Single replacements in a minibinder against gamma-glutamylcyclotransferase

The target is a gamma-glutamylcyclotransferase from the Bacteroidota/Chlorobiota group: MLYFAYGSNMLTERLQDRVPSAEPVTTAHLPGRTLRFHKRSQDGSGKCNLIDALEESVAVHGVLFQFATDDFSALDEAEHRGHGYKRCRVHPQTADGSVEAFAYVAQPAYVDDALLPYDWYQALVTAGAHQHALPAAYRQRLETVRTYPDPDQDRRTRYRSLHGPAGRRTRLAGTAG

The starting design is a minibinder of 65 residues: MSPAQRRAAELQATLERKGFSPETVARIVNRLLERAARIAAESDAEREFRLARQRGEIDRPGDDQ

Co-folded model of the target and the binder:
Amino acid sequence: MLYFAYGSNMLTERLQDRVPSAEPVTTAHLPGRTLRFHKRSQDGSGKCNLIDALEESVAVHGVLFQFATDDFSALDEAEHRGHGYKRCRVHPQTADGSVEAFAYVAQPAYVDDALLPYDWYQALVTAGAHQHALPAAYRQRLETVRTYPDPDQDRRTRYRSLHGPAGRRTRLAGTAG
Amino acid sequence: MSPAQRRAAELQATLERKGFSPETVARIVNRLLERAARIAAESDAEREFRLARQRGEIDRPGDDQ
């Protein structure tokens, strides 16, 4: 199965921690779509969503992942069931042409334009965009998104210990080659 | 077939069915096999760190696409 990630799941290690079989395939984009941080999360912040853009030249950029069919339920349970995303079929454009994949899109009841992301979430999305070398202008726009400071210090610390610069340093022990 | 070889075969079949070039397929399949080899060669400390990180991610709420 091919999965189009456009939020924090673009960061390969984060996705692999939840979906161990996940492998990045290539970057892609969805023309005529725009990114918002307005999907209501259980933590009180806004998470990523796709909506139709007014202009076809506007696009959402992301990463295509492939993972084992047996691991599909782990991702779908995390994002879809009772959590406010709906699995949708999409046709991202790659350097090799259009390809069928799925993405998670917010259910209408979970859209709230008043929300902002927490700073750690925006940092994860930006880190994934950097990791895969998404277009520079797109990465710059992600970096300017307004954020809330997360009042829960344990969540903020988790970002730095699991997926931030400290997390990347600890992965060096696995590079025996 | 080892688990890594079965996974590589599934990856290859999926990418071929989706129309990716043989060069792209080979690059991605090789990367999967290299990662599997690195995991198989982990020290006990490296393995415990990776497993602890994975448990932390699984225990978090998953509503953050």
């Amino acid at each position: 199965m091919l999965y189009f990630a456009y939020g924090s799941n673009m960061l390969t290690e984060r996705l692999q921690d939840r979906v161990p079989s996940a492998e990045p395939v290539t970057t892609a984009h969805l023309p005529g779509r725009t990114l918002r941080f307005h999907k209501r999360s259980q933590d009180g912040s806004g998470k990523c969503n796709l909506i139709d853009a007014l202009e076809e030249s506007v696009a959402v950029h992301g990463v295509l992942f492939q993972f084992a069919t047996d691991d599909f339920s782990a991702l779908d349970e995390a994002e879809h069931r009772g959590h406010g995303y709906k699995r949708c079929r999409v046709h991202p454009q790659t350097a090799d042409g259009s390809v069928e994949a799925f993405a998670y899109v917010a259910q209408p009841a979970y859209v709230d334009d008043a929300l902002l992301p927490y700073d750690w979430y925006q940092a994860l999305v930006t880190a994934g965009a950097h990791q895969h070398a998404l277009p520079a202008a797109y990465r710059q726009r992600l970096e300017t998104v307004r954020t809330y400071p997360d009042p829960d210090q344990d969540r903020r610390t988790r970002y730095r210990s699991l997926h931030g610069p400290a997390g990347r340093r600890t992965r060096l022990a696995g590079t025996a080659g | 077939m080892s688990p890594a070889q079965r996974r590589a075969a599934e990856l290859q079949a999926t990418l071929e069915r989706k129309g990716f070039s043989p060069e792209t397929v080979a690059r991605i399949v090789n990367r999967l096999l290299e990662r599997a080899a690195r995991i198989a060669a982990e020290s006990d400390a490296e393995r415990e760190f990776r497993l602890a990180r994975q448990r932390g991610e699984i225990d978090r709420p998953g509503d953050d696409q």

The site stretches across the target's surface. The binder's first two helices and the loop between them lie against target strands that present the nonpolar Leu2 and Val25 and the polar Glu23 and Gln66. The third helix meets target Asp17, and the tail beyond it passes target Arg14, Arg18 and Arg158 to end near target Tyr6 and Ser8.

All structures and binding effects described here are computed predictions, not measurements. Each step makes one replacement in the working design, the best variant so far, and is compared with it.

1. Binder Arg60 to Tyr, in the tail, stabilizes the modeled complex. The arginine sits close to target Arg158, putting like charges together. Tyrosine instead rests against target Tyr159, and binder Gln65 gains a contact with target Tyr104. Relief of repulsion and new aromatic packing probably both help, though this step cannot separate them. Tyr60 enters the working design.

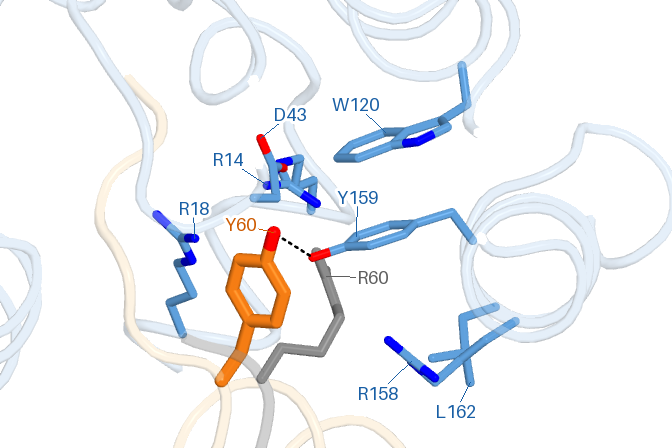
Arg60 to Tyr, with the old side chain in gray, the new one in orange, and target residues including Arg14, Arg158 and Tyr159 in blue. Each close-up shows one of several predicted models, with close polar atoms joined by dashes; the description keeps to bonds found in a majority of the models.

2. Per the model, binder Asp59 to Gly probably enhances recognition of the target. The aspartate has no stable partner on the target, whereas the glycine backbone hydrogen bonds to target Arg158. The binder also shifts, bringing Tyr60 against target Leu11 and Arg14, and binder Gln54 against target Pro20. Some contacts are given up, including a salt bridge from binder Asp63 to target Lys39. Glycine allows backbone angles that other residues resist, which may let the tail settle better. Gly59 is carried forward.

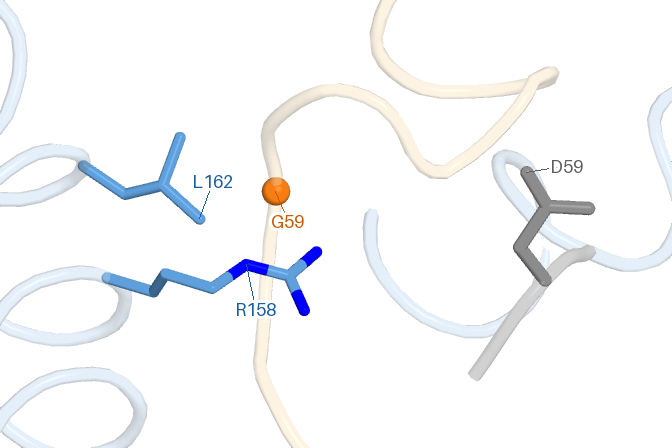
Asp59 to Gly near target Arg158 and Leu162, with the old binder laid onto the new pose.

3. The predicted effect of binder Ile28 to Thr on binding is favorable. Either side chain reaches from the second helix to target Val25, so the local contact does not explain the gain. The differences appear elsewhere: binder Phe20 meets target Leu64, binder Ser21 hydrogen bonds to target Asp96, and binder Asp63 forms a salt bridge with target Arg18. The smaller threonine may let the binder seat itself more closely. Thr28 joins the working design.

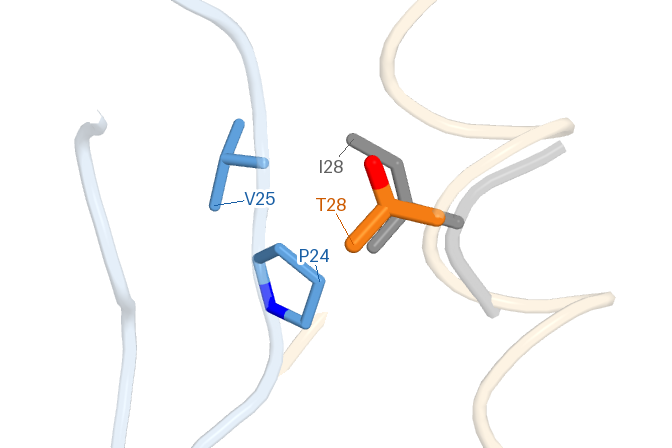
Ile28 to Thr beside target Pro24 and Val25.

4. Judged against the working design, binder Asp63 to Thr confers essentially no change in predicted binding. This tail position loses its salt bridge with target Arg18 but keeps its backbone hydrogen bond to that residue. The charge pair apparently adds little, as often happens where water competes for both partners. Asp63 stays.

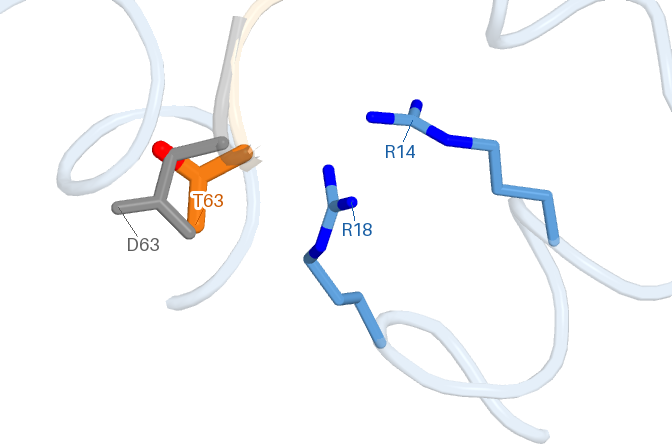
Asp63 to Thr with target Arg14 and Arg18.

5. When binder Leu32 to Met is modeled, the complex is about as stable as before. Both residues lean from the second helix onto target Glu23, and binder Leu15 picks up a contact with target Gln66. Methionine is similar to leucine in size and nonpolar character, so it plausibly does the same job. Leu32 is retained.

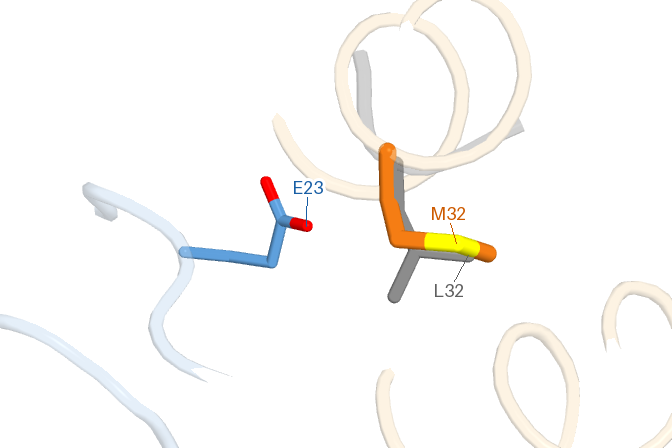
Leu32 to Met next to target Glu23.

6. Binder Gln54 to Tyr, in the third helix, probably leaves recognition intact, according to the model. Tyrosine touches target Asp17 and Pro20 just as glutamine does, and binder Leu15 again reaches target Gln66. The ring finds no new partner, which may be why its extra surface brings no advantage. The working design keeps Gln54.

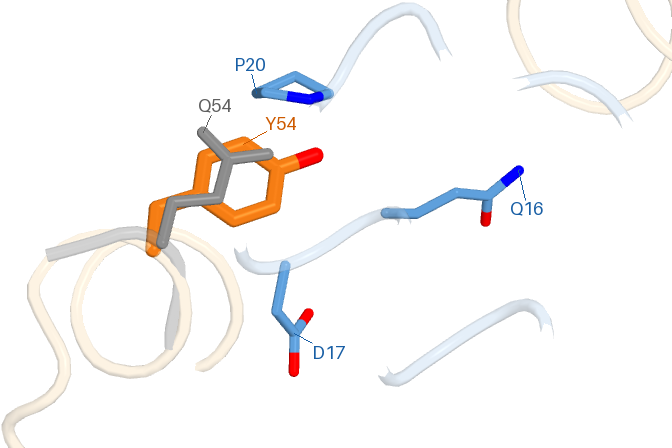
Gln54 to Tyr with target Gln16, Asp17 and Pro20.

7. The computed effect of binder Phe20 to Tyr on binding is strongly detrimental. From the loop after the first helix, phenylalanine nestles among target Leu2, Val25, Leu64, Asp96 and Val99. Tyrosine keeps only the valines, and hydrogen bonds from binder Arg7 and Ser21 are lost too. The likely cause is the added hydroxyl, which needs both room and a polar partner and suits this mostly hydrophobic patch poorly. Phe20 stays.

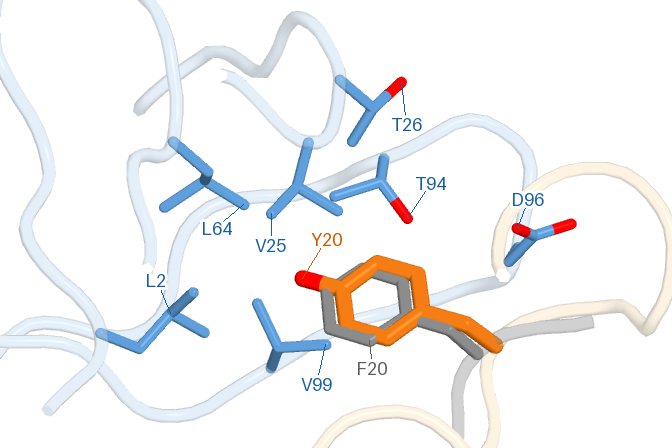
Phe20 to Tyr among target Leu2, Val25, Leu64, Asp96 and Val99.

8. Relative to the working design, binder Arg7 to Met makes no appreciable difference to predicted binding. Arginine, in the first helix, hydrogen bonds to target Ser21 and Gln66 and lies against target Phe67, while methionine makes no lasting contact. Among other adjustments, binder Thr24 touches target Val25 and binder Thr28 hydrogen bonds to that valine's backbone. Either these gains compensate or the arginine contributes less than its contacts suggest. Arg7 is kept.

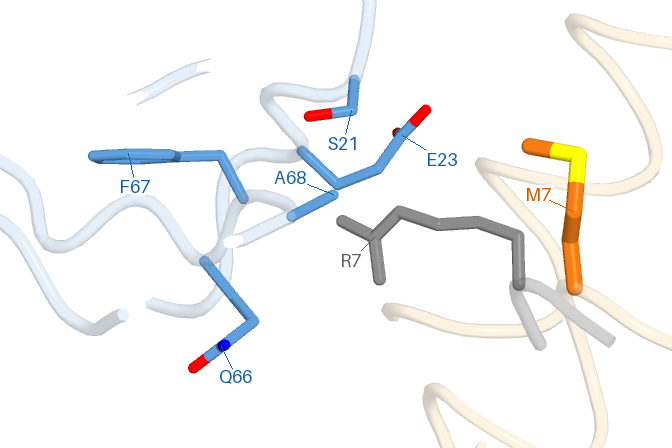
Arg7 to Met near target Ser21, Gln66 and Phe67.

9. Modeling binder Leu32 to Phe leaves the stability of the complex largely unaffected. The ring rests on target Glu23, as leucine does. Elsewhere, binder Thr24 and Thr28 gain contacts with target Val25 while binder Arg7 loses hydrogen bonds. Together with step 5, this suggests that position 32 accepts nonpolar side chains of different shapes. Leu32 remains.

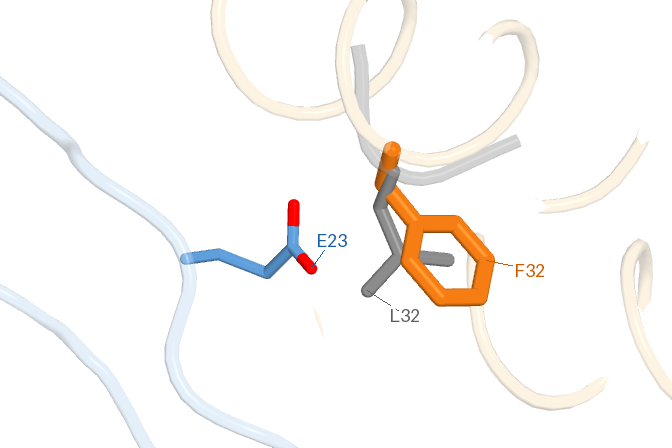
Leu32 to Phe beside target Glu23.

10. Per the model, binder Arg35 to Tyr probably impairs recognition severely. This second-helix arginine lies along target Gln16, hydrogen bonds to the backbone of target Pro20 and forms a salt bridge with target Glu23. Tyrosine preserves only the Gln16 contact, and the binder moves on the target. Arginine's reach and positive charge seem to hold this helix in place in a way that a neutral ring cannot. Arg35 stays.

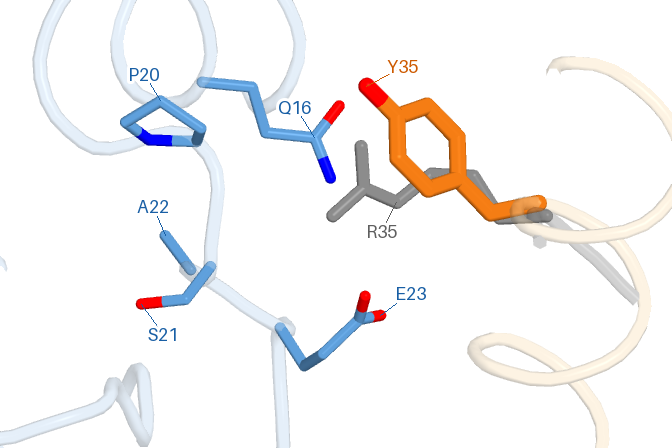
Arg35 to Tyr with target Gln16, Pro20 and Glu23.

11. The effect of binder Leu11 to Ser on predicted binding is neutral. In the first helix, leucine's packing against target Gln66 gives way to hydrogen bonds with the same residue. Meanwhile, binder Arg7 loses its bond to the Gln66 side chain, and binder Asp63 loses its salt bridge. Glutamine offers both a carbon chain and a polar amide, so the exchange may simply be an even one. The binder keeps Leu11.

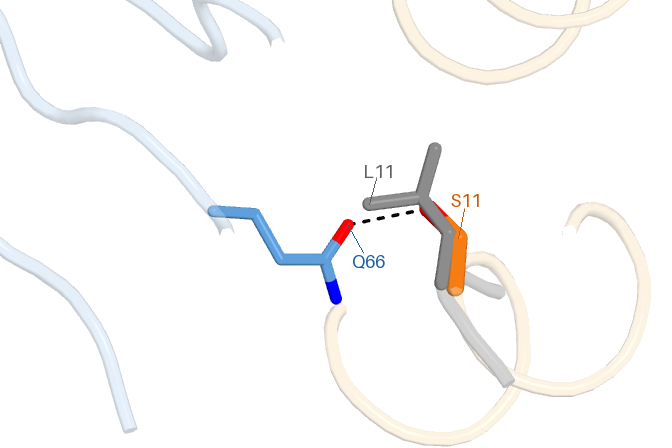
Leu11 to Ser next to target Gln66.

12. Compared with the working design, binder Ser21 to Ala is expected to bind about equally well. Removing the hydroxyl from this loop residue removes a hydrogen bond to target Asp96, although the backbone bond to Asp96 persists. The side-chain bond therefore looks dispensable and is unlikely to explain the gain in step 3 on its own. The serine is retained.

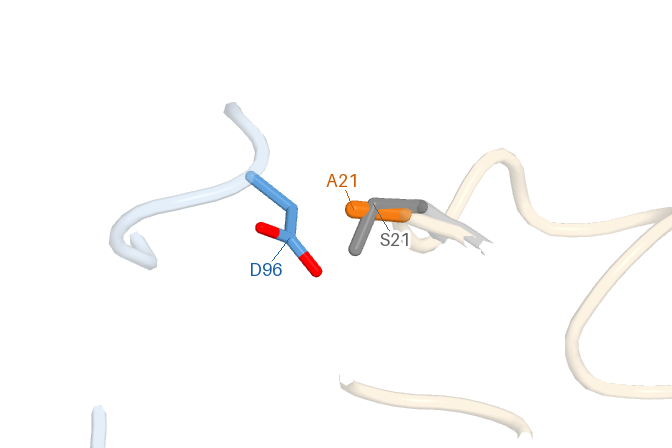
Ser21 to Ala beside target Asp96.

13. When binder Gly59 to Met is modeled, the complex is destabilized. In the working design, glycine only grazes target Arg158 and Leu162. Methionine lies against Arg158 and makes a backbone hydrogen bond to it, but binder Tyr60 loses its hold on target Leu11 and Leu124. Since glycine outperforms both aspartate and methionine, its value probably lies in letting its neighbor fit, more than in any direct bond. Gly59 stays.

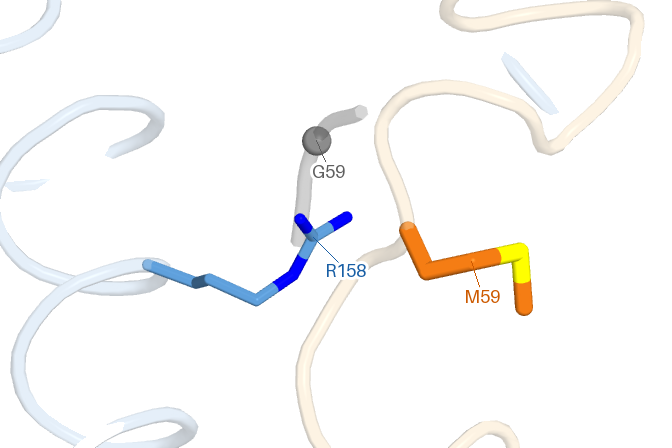
Gly59 to Met near target Arg158, with the old binder laid onto the new pose.

14. The model indicates that binder Gln54 to His probably leaves recognition as it is. Histidine keeps the contact with target Pro20 and trades packing on target Asp17 for a hydrogen bond to its backbone. With glutamine, tyrosine and histidine faring alike, this position appears undemanding. Gln54 remains.

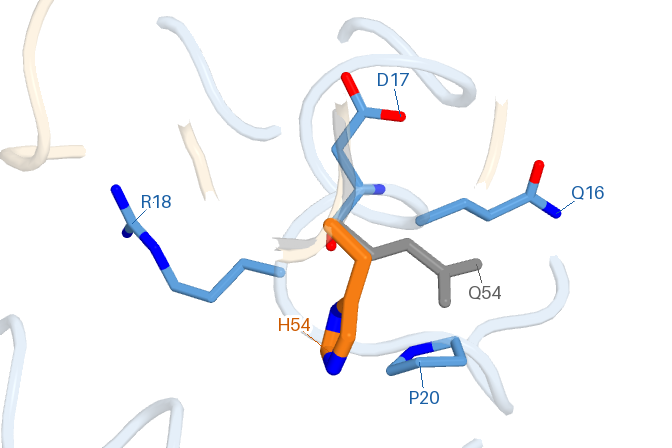
Gln54 to His with target Gln16, Asp17, Arg18 and Pro20.

15. Binder Ser21 to Asn has a neutral effect on computed binding. Asparagine keeps the backbone and side-chain hydrogen bonds to target Asp96 and adds some packing there. Farther away, binder Gln54 leaves target Pro20 and binder Asp63 loses its salt bridge. Serine, alanine and asparagine all share the backbone bond, and the choice among them seems to matter little. The replacement is not adopted.

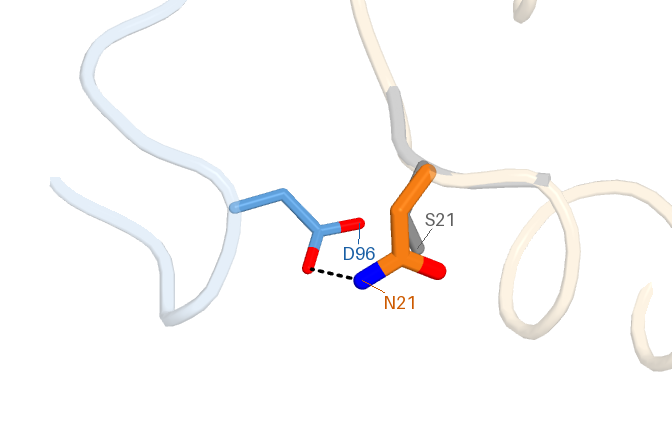
Ser21 to Asn beside target Asp96.

16. Judged against the working design, binder Phe20 to Lys confers greatly diminished predicted binding. The variant cannot be placed reliably on the target, so its contacts are unknown. Presumably a flexible, charged side chain is a poor substitute for the ring among target Leu2, Val25, Leu64 and Val99. As with tyrosine, adding polarity here appears costly. Phe20 is kept.

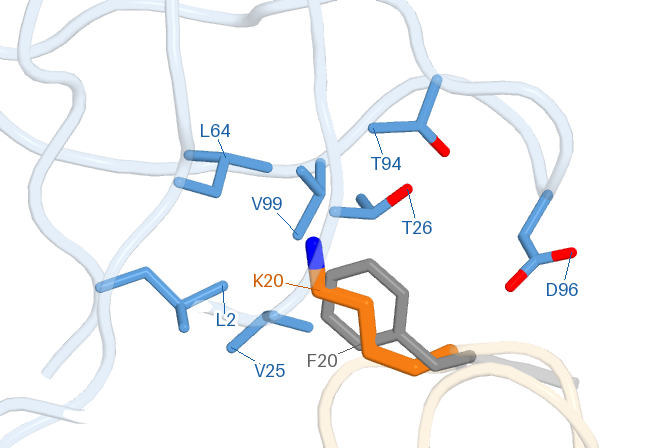
Phe20 to Lys near target Leu2, Val25, Leu64 and Val99, with the variant laid onto the earlier design's pose.

17. With binder Lys18 to Gln, the modeled complex is about as stable as before. Lysine, late in the first helix, touches target Leu2 and Val99 and hydrogen bonds to the backbone of target Glu100. Glutamine bonds to target Gln66 instead. Binder Leu15 and Thr24 gain packing, while binder Arg7 loses hydrogen bonds and binder Phe20 parts from target Asp96. These changes may roughly cancel. Lys18 stays.

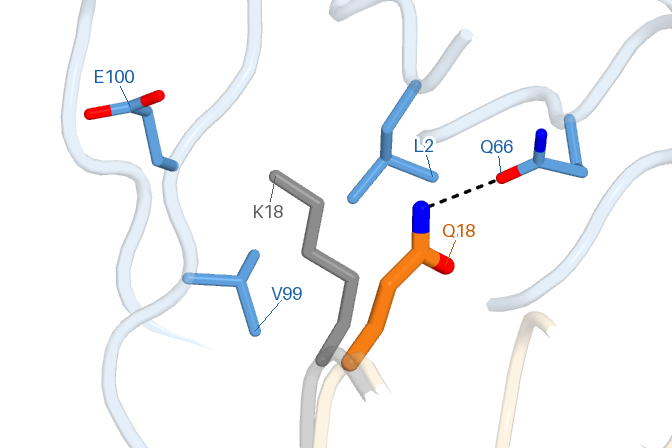
Lys18 to Gln with target Leu2, Gln66, Val99 and Glu100.

18. Per the model, binder Arg35 to Pro probably weakens recognition sharply. Proline keeps none of arginine's contacts with target Gln16, Pro20 and Glu23. The binder repositions, and its Gln54 comes away from target Asp17 and Pro20. Proline may also distort the helix, but the large loss with tyrosine suggests that removing arginine's polar interactions is damaging in itself. Arg35 is retained.

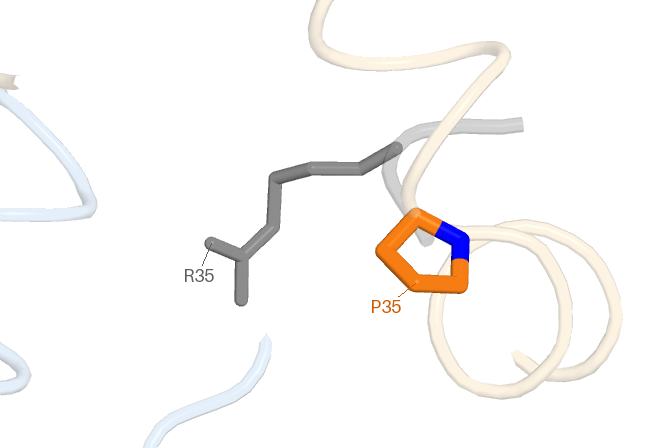
Arg35 to Pro, with the old binder laid onto the new pose and no target residue near enough to be drawn.

The best design overall is the one reached in step 3, combining Arg60 to Tyr, Asp59 to Gly and Ile28 to Thr. It is predicted to bind far better than the starting design, and its interface is modeled with confidence.

Its sequence is: MSPAQRRAAELQATLERKGFSPETVARTVNRLLERAARIAAESDAEREFRLARQRGEIGYPGDDQ

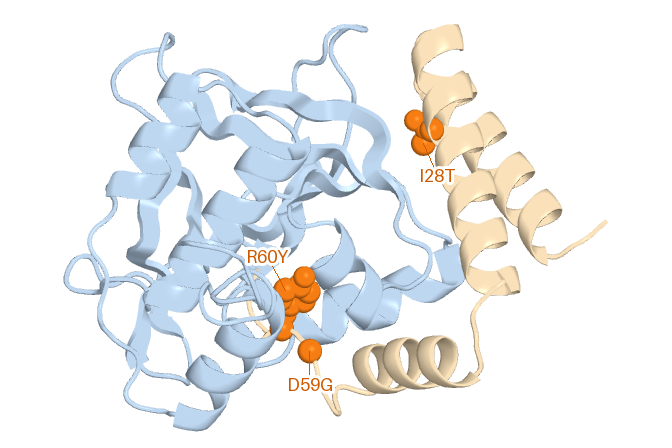
The whole final complex, with the target in pale blue, the binder in pale orange and the side chains that differ from the start as orange spheres.

For this target, the predictions favor a binder anchored at positions 20 and 35. Position 20 does best with phenylalanine, a fully nonpolar ring, against target Leu2, Val25, Leu64 and Val99. Position 35 does best with arginine, which reaches both target Glu23 and the backbone of target Pro20. In the tail, the predictions favor glycine at 59 followed by tyrosine at 60, whose ring ends up among target Leu11, Glu13, Arg14, Leu124, Leu162 and His163. Threonine is preferred to isoleucine at binder position 28, for less clear reasons.

Binder positions 7, 11, 18, 21, 32, 54 and 63 tolerate the single replacements tried, even when a hydrogen bond or salt bridge is lost. Binder Asp64 and Gln65 make extensive polar contacts, but their importance is untested. The choices to avoid, by these predictions, are a hydroxyl or charge at position 20, loss of the arginine at 35, a larger residue in place of glycine at 59, and a positive charge at 60 beside target Arg158.